Client: What chemical problem does this site pose? The target is a phage protein, and the binder is an 80-residue miniprotein.
Target sequence: MVNFYTAKKKINGKEYTAQFNGISAALKAVDDSYIEGTNNTSVEKLSKYLFEHVIVDPKGLTPDDFDSMDEFNEVITFAREVMQGNFREKKEQKSNTKASKE
Starting binder: SSLVDRYVEEYAPYLSDDDLRSFRRDAEEIERDPRLFSRILRRAFAAGEFPDEERAGYAAQAFFKFHDALLEARRLAAAQ

This is the structural model for those sequences.
Amino acid sequence: MVNFYTAKKKINGKEYTAQFNGISAALKAVDDSYIEGTNNTSVEKLSKYLFEHVIVDPKGLTPDDFDSMDEFNEVITFAREVMQGNFREKKEQKSNTKASKE
Amino acid sequence: SSLVDRYVEEYAPYLSDDDLRSFRRDAEEIERDPRLFSRILRRAFAAGEFPDEERAGYAAQAFFKFHDALLEARRLAAAQ
Repeated sequence: MVNFYTAKKKINGKEYTAQFNGISAALKAVDDSYIEGTNNTSVEKLSKYLFEHVIVDPKGLTPDDFDSMDEFNEVITFAREVMQGNFREKKEQKSNTKASKE
Repeated sequence: SSLVDRYVEEYAPYLSDDDLRSFRRDAEEIERDPRLFSRILRRAFAAGEFPDEERAGYAAQAFFKFHDALLEARRLAAAQ
């Protein structure tokens, strides 16, 4: 059973659709983003994964497709939240009264 | 007390004593290389130490919260 979850967000007038690919994929993507021989992550490595496997629309994004660093960072943040499942959790916390009722 | 301990505490009841010992023993190394945290979790997933995928998900969420906190701490230290 694959629990694919998609979310949409409009950033700077453009709509992005991102997909949750499961826990193991998220853990591996973060591990794989580390720079060889260091304990530091690479924005380039992680953003490549996010654009190729997490953002499903628009397809084929690169950092050069953004109008500013701020827009790039907002899109990356959204994609990371969906990759980790955090966007679904935040959405449920904001609007789901069933989760908050006792 | 350590950053690692803060984020593992919520899920400690579902981890083996060996996994808990590993997190505590290696806390400073994990803060330098957080891949060790995720490797401990992935080993626990493979060993069936979580009762279901929902519990495994909560443990992964603890790692992501820890990782975000660590990156923020590194960013603040680098700004000095």

Consultant: The modelled site is mixed. The target's Ile23, Ala26, Leu27 and Val30 offer an oily helical strip, while Asp31, Arg88, Lys91 and Glu92 bring charge, and a loop around Tyr34 to Thr41 is largely polar. A binder has to cover the grease without stranding the charges. Structures and outcomes here are computed, not measured, and any predicted effect on binding may be mistaken. The starting design, our first incumbent, has no confidently modelled pose, so its residues' contacts can't be named.

Client: Round one combines Arg35 to Lys in a loop with Phe64 to Tyr and Asp68 to Ala in helix 4. The old contacts are unknown. Does this variant hold on to the target more tightly?

Consultant: Seemingly not; its predicted grip loosens, and the incumbent stays. No reliable new contacts emerge. Tyrosine adds a polar group to an oily ring and alanine removes a charge, so either could contribute, but the three changes can't be separated.

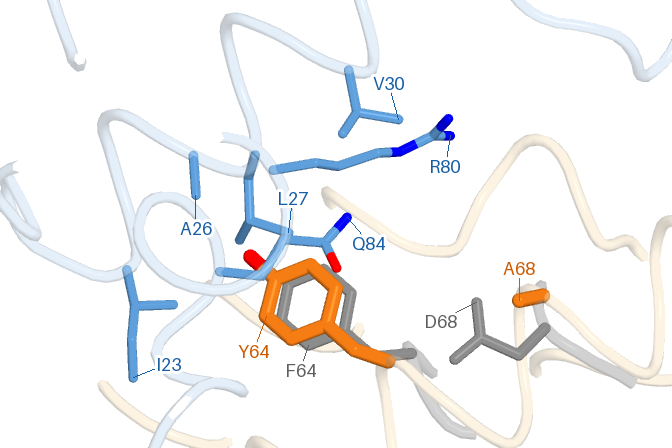
Close-up of Phe64 to Tyr and Asp68 to Ala, with old side chains gray, new ones orange, and the target's Ile23, Ala26, Leu27, Val30, Arg80 and Gln84 blue. Each close-up shows one of several predicted models, with close polar atoms joined by dashes; the text follows the consensus of the predictions, so the two can differ.

Client: Round two is a single substitution on that same incumbent: Ser38 to Arg, in helix 3. Serine's contacts are again unplaced. Is it predicted to be the better binder here?

Consultant: No, it is predicted worse, so Ser38 stays. Arginine's contacts are uncertain too. A plausible inference is that a long, positively charged side chain suits this position less well than a small one.

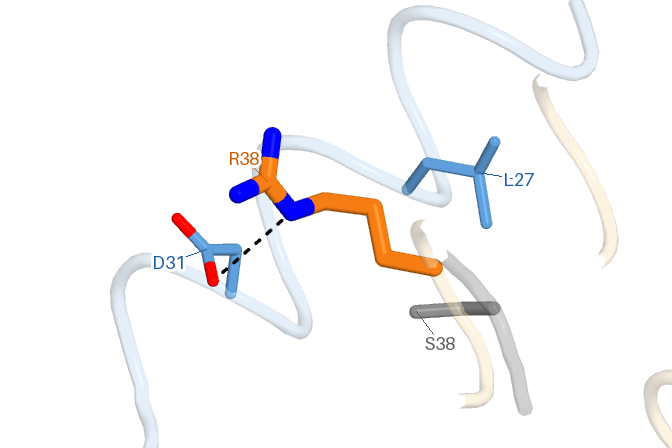
Close-up of Ser38 to Arg beside the target's Leu27 and Asp31.

Client: Round three pairs Arg32 to Leu in helix 2 with Ala60 to Leu in helix 4, neither old residue having a known partner. Would you be able to tell me whether this damages the interface?

Consultant: Yes, predicted binding likely suffers, and the incumbent is unchanged. One substitution removes a positive charge and the other adds bulk. Either might matter, but with no dependable pose the contacts can't say which.

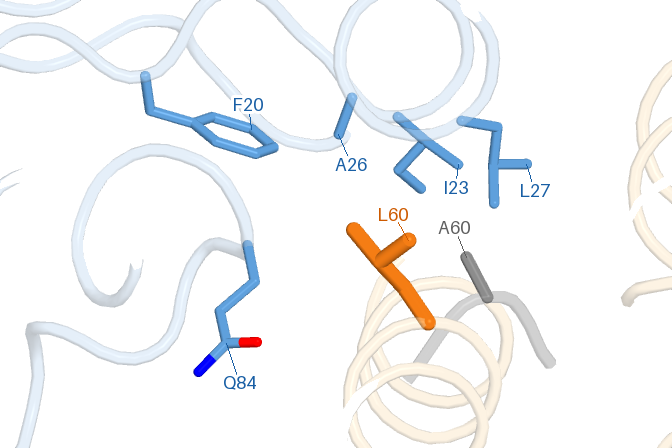
Close-up of Ala60 to Leu near the target's Phe20, Ile23, Ala26, Leu27 and Gln84.

Client: Round four joins Asp33 to Ala, in a loop, with Phe63 to Met and Phe64 to Lys, neighbours in helix 4. Their starting contacts are undefined. True or false: this makes a weaker binder of the target?

Consultant: True, by prediction it becomes weaker and is set aside. The new side chains have no trustworthy contacts. Replacing an aromatic ring with charged lysine gives up oily surface, which may be part of the cost.

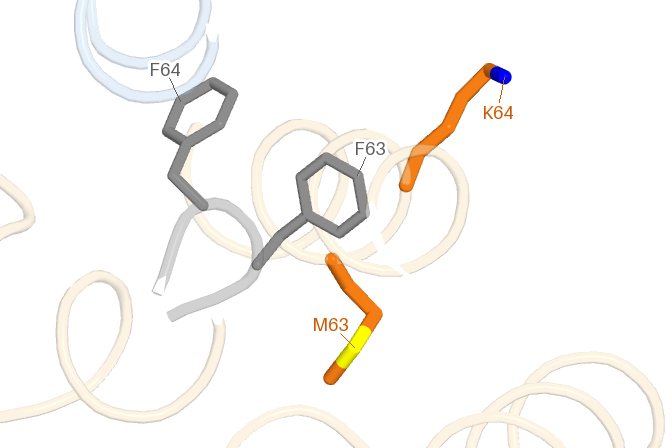
Close-up of Phe63 to Met and Phe64 to Lys, the old binder laid onto the new pose, with no target residue close enough to be drawn.

Client: Quick sanity check on round five: Asp33 to Gln and Pro34 to Leu in the loop, plus Phe64 to Tyr in helix 4. What the originals touch is still unknown. Gain, loss, or wash?

Consultant: Loss, as predicted, so all three revert. The loop loses both a negative charge and a rigid proline, while position 64 becomes more polar. No modelled contact is firm enough to divide the blame.

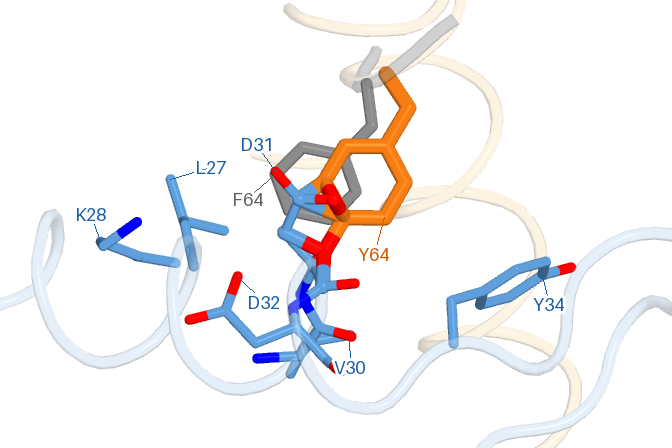
Close-up of Phe64 to Tyr, the old binder laid onto the new pose, with the target's Leu27, Lys28, Val30, Asp31, Asp32 and Tyr34.

Client: Round six changes Arg42 to Gln in helix 3 and Leu71 to Glu in helix 4, again from residues without assigned contacts. True or false: the binder no longer binds the target as well as the incumbent?

Consultant: True, it is predicted to bind less well, and the incumbent remains. The pair removes a positive charge and adds a negative one. That shift may be unhelpful, though no clear contacts confirm it.

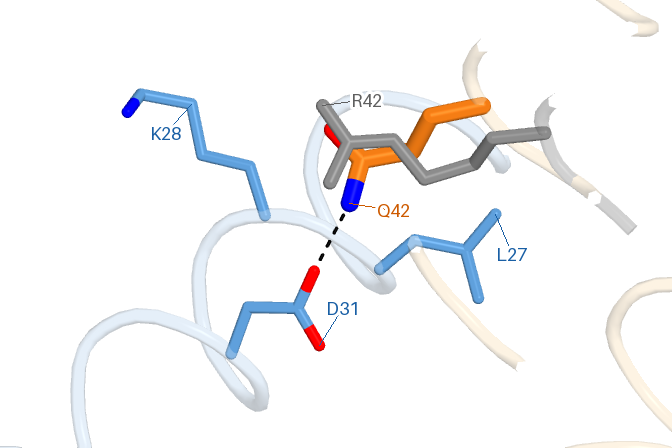
Close-up of Arg42 to Gln beside the target's Leu27, Lys28 and Asp31.

Client: Round seven is Gln61 to Lys alone, in helix 4; glutamine's partners are unknown. Does the variant hold on more tightly?

Consultant: Seemingly not; its predicted grip stays similar, and Gln61 is retained. Lysine adds a positive charge, but its contacts are as unclear as glutamine's, so they don't explain the tie.

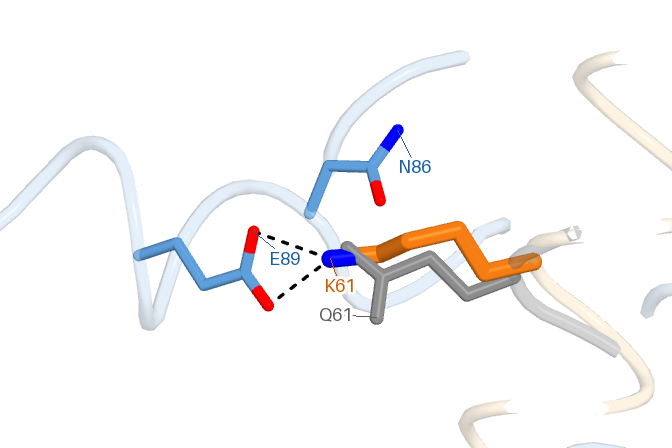
Close-up of Gln61 to Lys near the target's Asn86 and Glu89.

Client: Round eight rewrites a loop stretch: Asp33 to Trp, Pro34 to Ala and Arg35 to Met. None of the three has a known contact beforehand. Is this variant predicted to be the better binder?

Consultant: No, predicted worse, so the loop reverts. It loses both of its charges and its proline at once. Those losses may hurt, but there is no settled pose to show how.

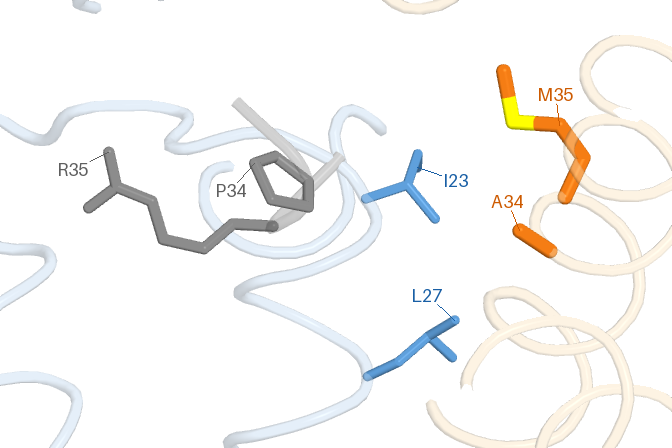
Close-up of Pro34 to Ala and Arg35 to Met, the old binder laid onto the new pose, with the target's Ile23 and Leu27.

Client: Round nine puts Asp in place of Ser38 in helix 3 and Tyr in place of Leu71 in helix 4, both originals still unplaced. Does that damage the interface?

Consultant: Yes, binding likely suffers in the prediction, and neither is carried forward. Aspartate could be repelled by the target's own Asp31, but that is only an inference, and tyrosine's share is unknown.

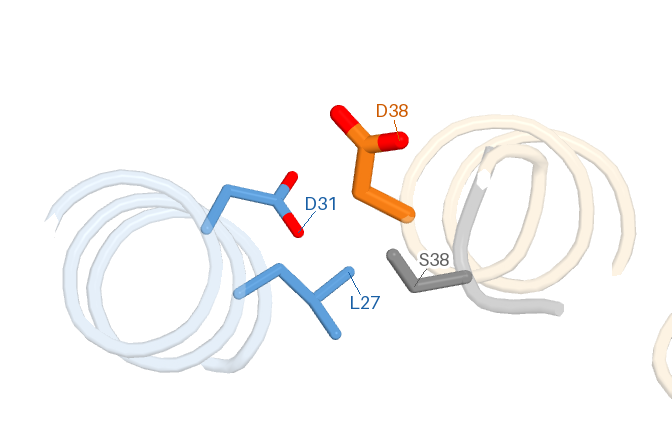
Close-up of Ser38 to Asp beside the target's Leu27 and Asp31.

Client: Round ten stays within helix 4: Glu53 to Trp, Ala56 to Arg and Asp68 to Pro. Their previous contacts can't be given. True or false: this is a weaker binder?

Consultant: True, it is predicted to become weaker, so the incumbent stands. Proline tends to disrupt helices, which makes position 68 a reasonable suspect, though the two bulky replacements may also contribute. No firm contacts settle it.

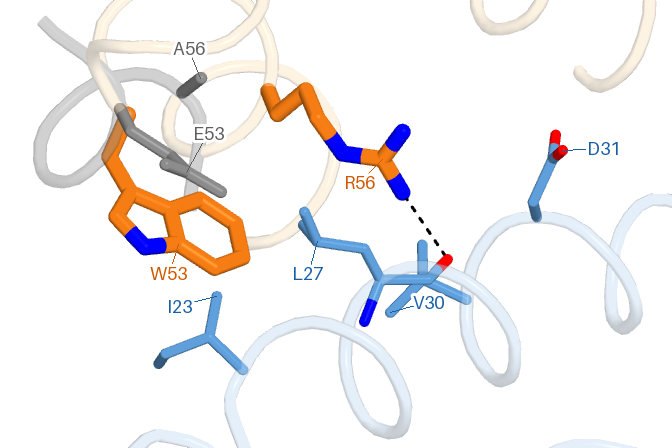
Close-up of Glu53 to Trp and Ala56 to Arg, the old binder laid onto the new pose, with the target's Ile23, Leu27, Val30 and Asp31.

Client: Round eleven takes Asp33 to Thr in the loop, with Phe63 to Glu and Phe64 to Tyr in helix 4. The old contacts are unresolved. Gain, loss, or wash?

Consultant: Loss, on the prediction, and none is kept. The helix swaps one aromatic for a negative charge and makes the other more polar. Reduced oily surface is a possible reason, without contacts to prove it.

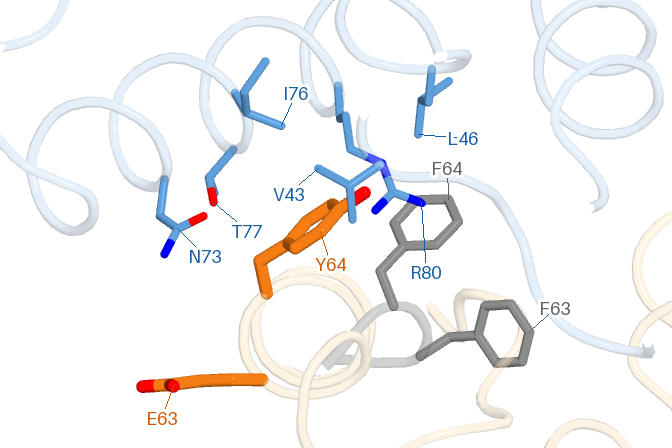
Close-up of Phe63 to Glu and Phe64 to Tyr, the old binder laid onto the new pose, with the target's Val43, Leu46, Asn73, Ile76, Thr77 and Arg80.

Client: Round twelve has Arg32 to Tyr in helix 2, Ser38 to Asn in helix 3 and Phe63 to Tyr in helix 4, with no old partners known. True or false: it no longer binds as well as the incumbent?

Consultant: True, it is expected to bind less well, and the incumbent holds. Arginine's charge disappears and two positions change size or polarity. The unsettled contacts don't reveal which matters.

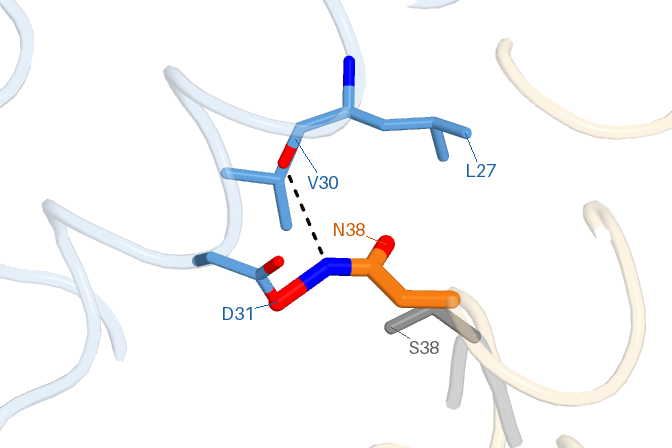
Close-up of Ser38 to Asn near the target's Leu27, Val30 and Asp31.

Client: Round thirteen pairs Arg35 to Phe in the loop with Ser38 to Tyr at helix 3, both from unassigned contacts. Does this variant grip more tightly?

Consultant: Seemingly not; the predicted grip loosens, and both revert. Two large aromatics replace a charged residue and a small one. Lost charge or added bulk could be responsible, but no reliable contact distinguishes them.

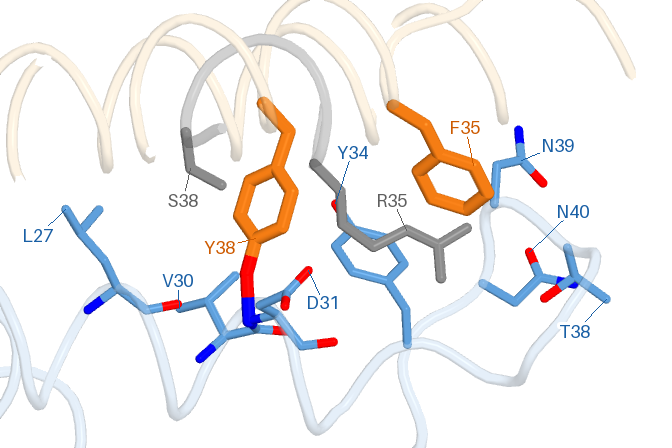
Close-up of Arg35 to Phe and Ser38 to Tyr near the target's Leu27, Val30, Asp31, Tyr34, Thr38, Asn39 and Asn40.

Client: Round fourteen is one substitution, Leu41 to Val, in helix 3. Leucine's contacts are unknown. Is it predicted to be the better binder?

Consultant: Yes, predicted better, and it becomes the new incumbent. Val41 now lies against the target's Leu27 in a modelled pose. Valine stays oily but is smaller, so a better fit is a fair inference.

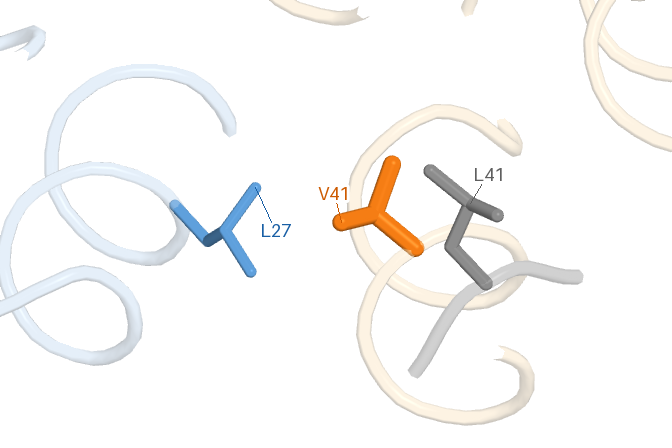
Close-up of Leu41 to Val beside the target's Leu27.

Client: Round fifteen builds on Val41 with Gln61 to Glu and Leu71 to Gln, both in helix 4. Gln61 rests against the target's Asn86 and its side chain hydrogen-bonds to Arg88's backbone; Leu71 rests against Thr41. Does the pair damage the interface?

Consultant: No, it likely benefits predicted binding, and both carry forward. Glu61 keeps Asn86 but not the hydrogen bond. Gln71 contacts Asn40 and Thr41, and hydrogen-bonds to Tyr34, Thr41 and the backbones of Asn39 and Thr41. The binder's unchanged Arg74 also gains contacts with Asn39 and Asn40. Glutamine can form hydrogen bonds that leucine's side chain can't, a likely help, though the pair isn't separated.

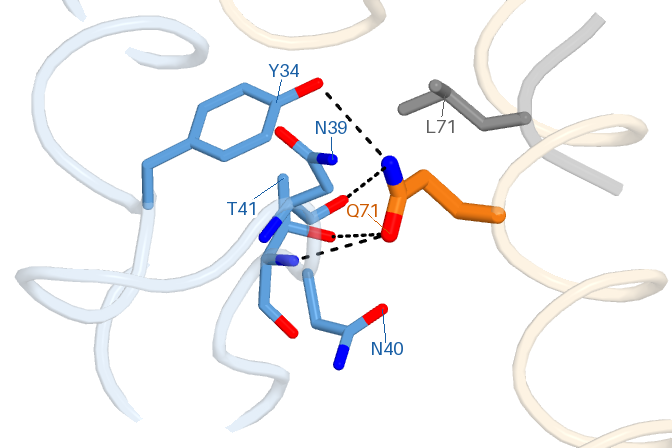
Close-up of Leu71 to Gln near the target's Tyr34, Asn39, Asn40 and Thr41.

Client: Round sixteen adds Asp26 to His in helix 2, Leu36 to Ala in a loop and Ala47 to Ser in helix 3. None of the originals keeps a lasting contact with the target. True or false: this makes a weaker binder?

Consultant: False, it becomes a far stronger binder by prediction, and all three are kept. The new residues don't touch the target steadily either. Elsewhere, the binder's Tyr11 gains a hydrogen bond to Arg88 and Tyr14 one to Glu92, while Arg35 trades packing on Asn39 for a backbone hydrogen bond to it. Those contacts don't fully explain so large a change, and no single substitution can claim it.

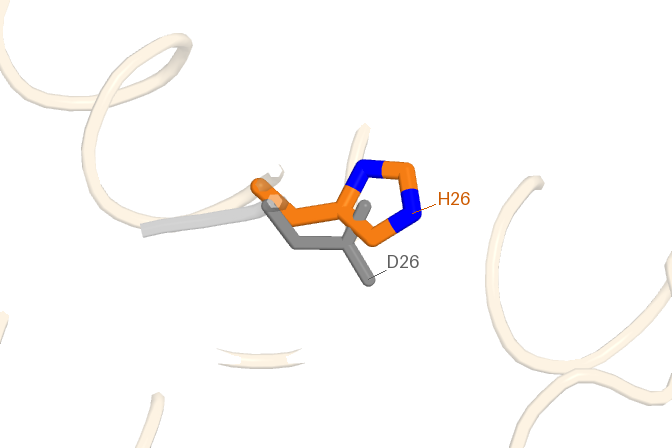
Close-up of Asp26 to His, with no target residue close enough to be drawn.

Client: Which design ends up best?

Consultant: The round sixteen design, predicted far better than the start and now with a confident modelled interface.
Best binder: SSLVDRYVEEYAPYLSDDDLRSFRRHAEEIERDPRAFSRIVRRAFASGEFPDEERAGYAAEAFFKFHDALQEARRLAAAQ

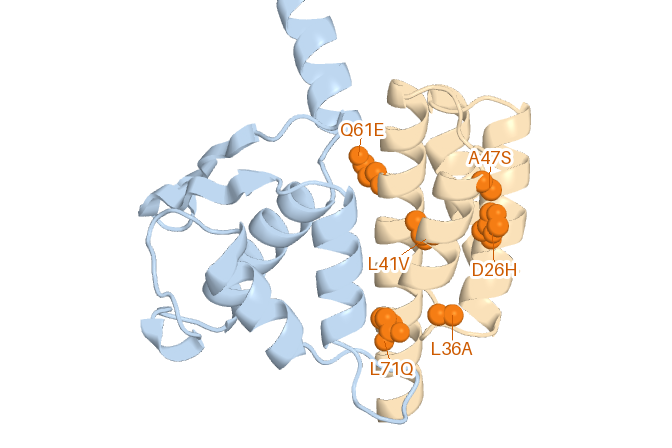
The whole complex, target pale blue and binder pale orange, with side chains that differ from the start shown as orange spheres.

Client: So what does this target want from a binder?

Consultant: The predictions favor an oily centre with a polar, charged rim. Phe37, Val41 and Phe64 cover the target's Leu27 and its neighbours. Tyr or Lys at 64 appears only in losing combinations, so keeping Phe is sensible but not proven. Position 38 favors small serine: Arg alone is predicted worse, and Asp, Asn and Tyr fare badly in company. Ala60 sits against Ile23, where added bulk is suspect.

Around the target's Arg88, acidic Glu10 and Glu61 form salt bridges, supported by Tyr11, Tyr14 and Tyr58; Glu54 pairs with Lys91. At the polar loop, Arg35, His67, Gln71 and Arg74 supply hydrogen bonds. Every replacement of Arg35 sits in a losing set, and at 71 Gln is in a winning pair while Glu and Tyr are in losing ones. Arg42 hydrogen-bonds to Ser24, so its charge and reach look worth keeping.

What to avoid, then, is a long charged side chain at 38, polar replacements for the central Phe64, and, more tentatively, proline within helix 4. Positions away from the interface still deserve attention, since round sixteen's large predicted gain comes from three of them.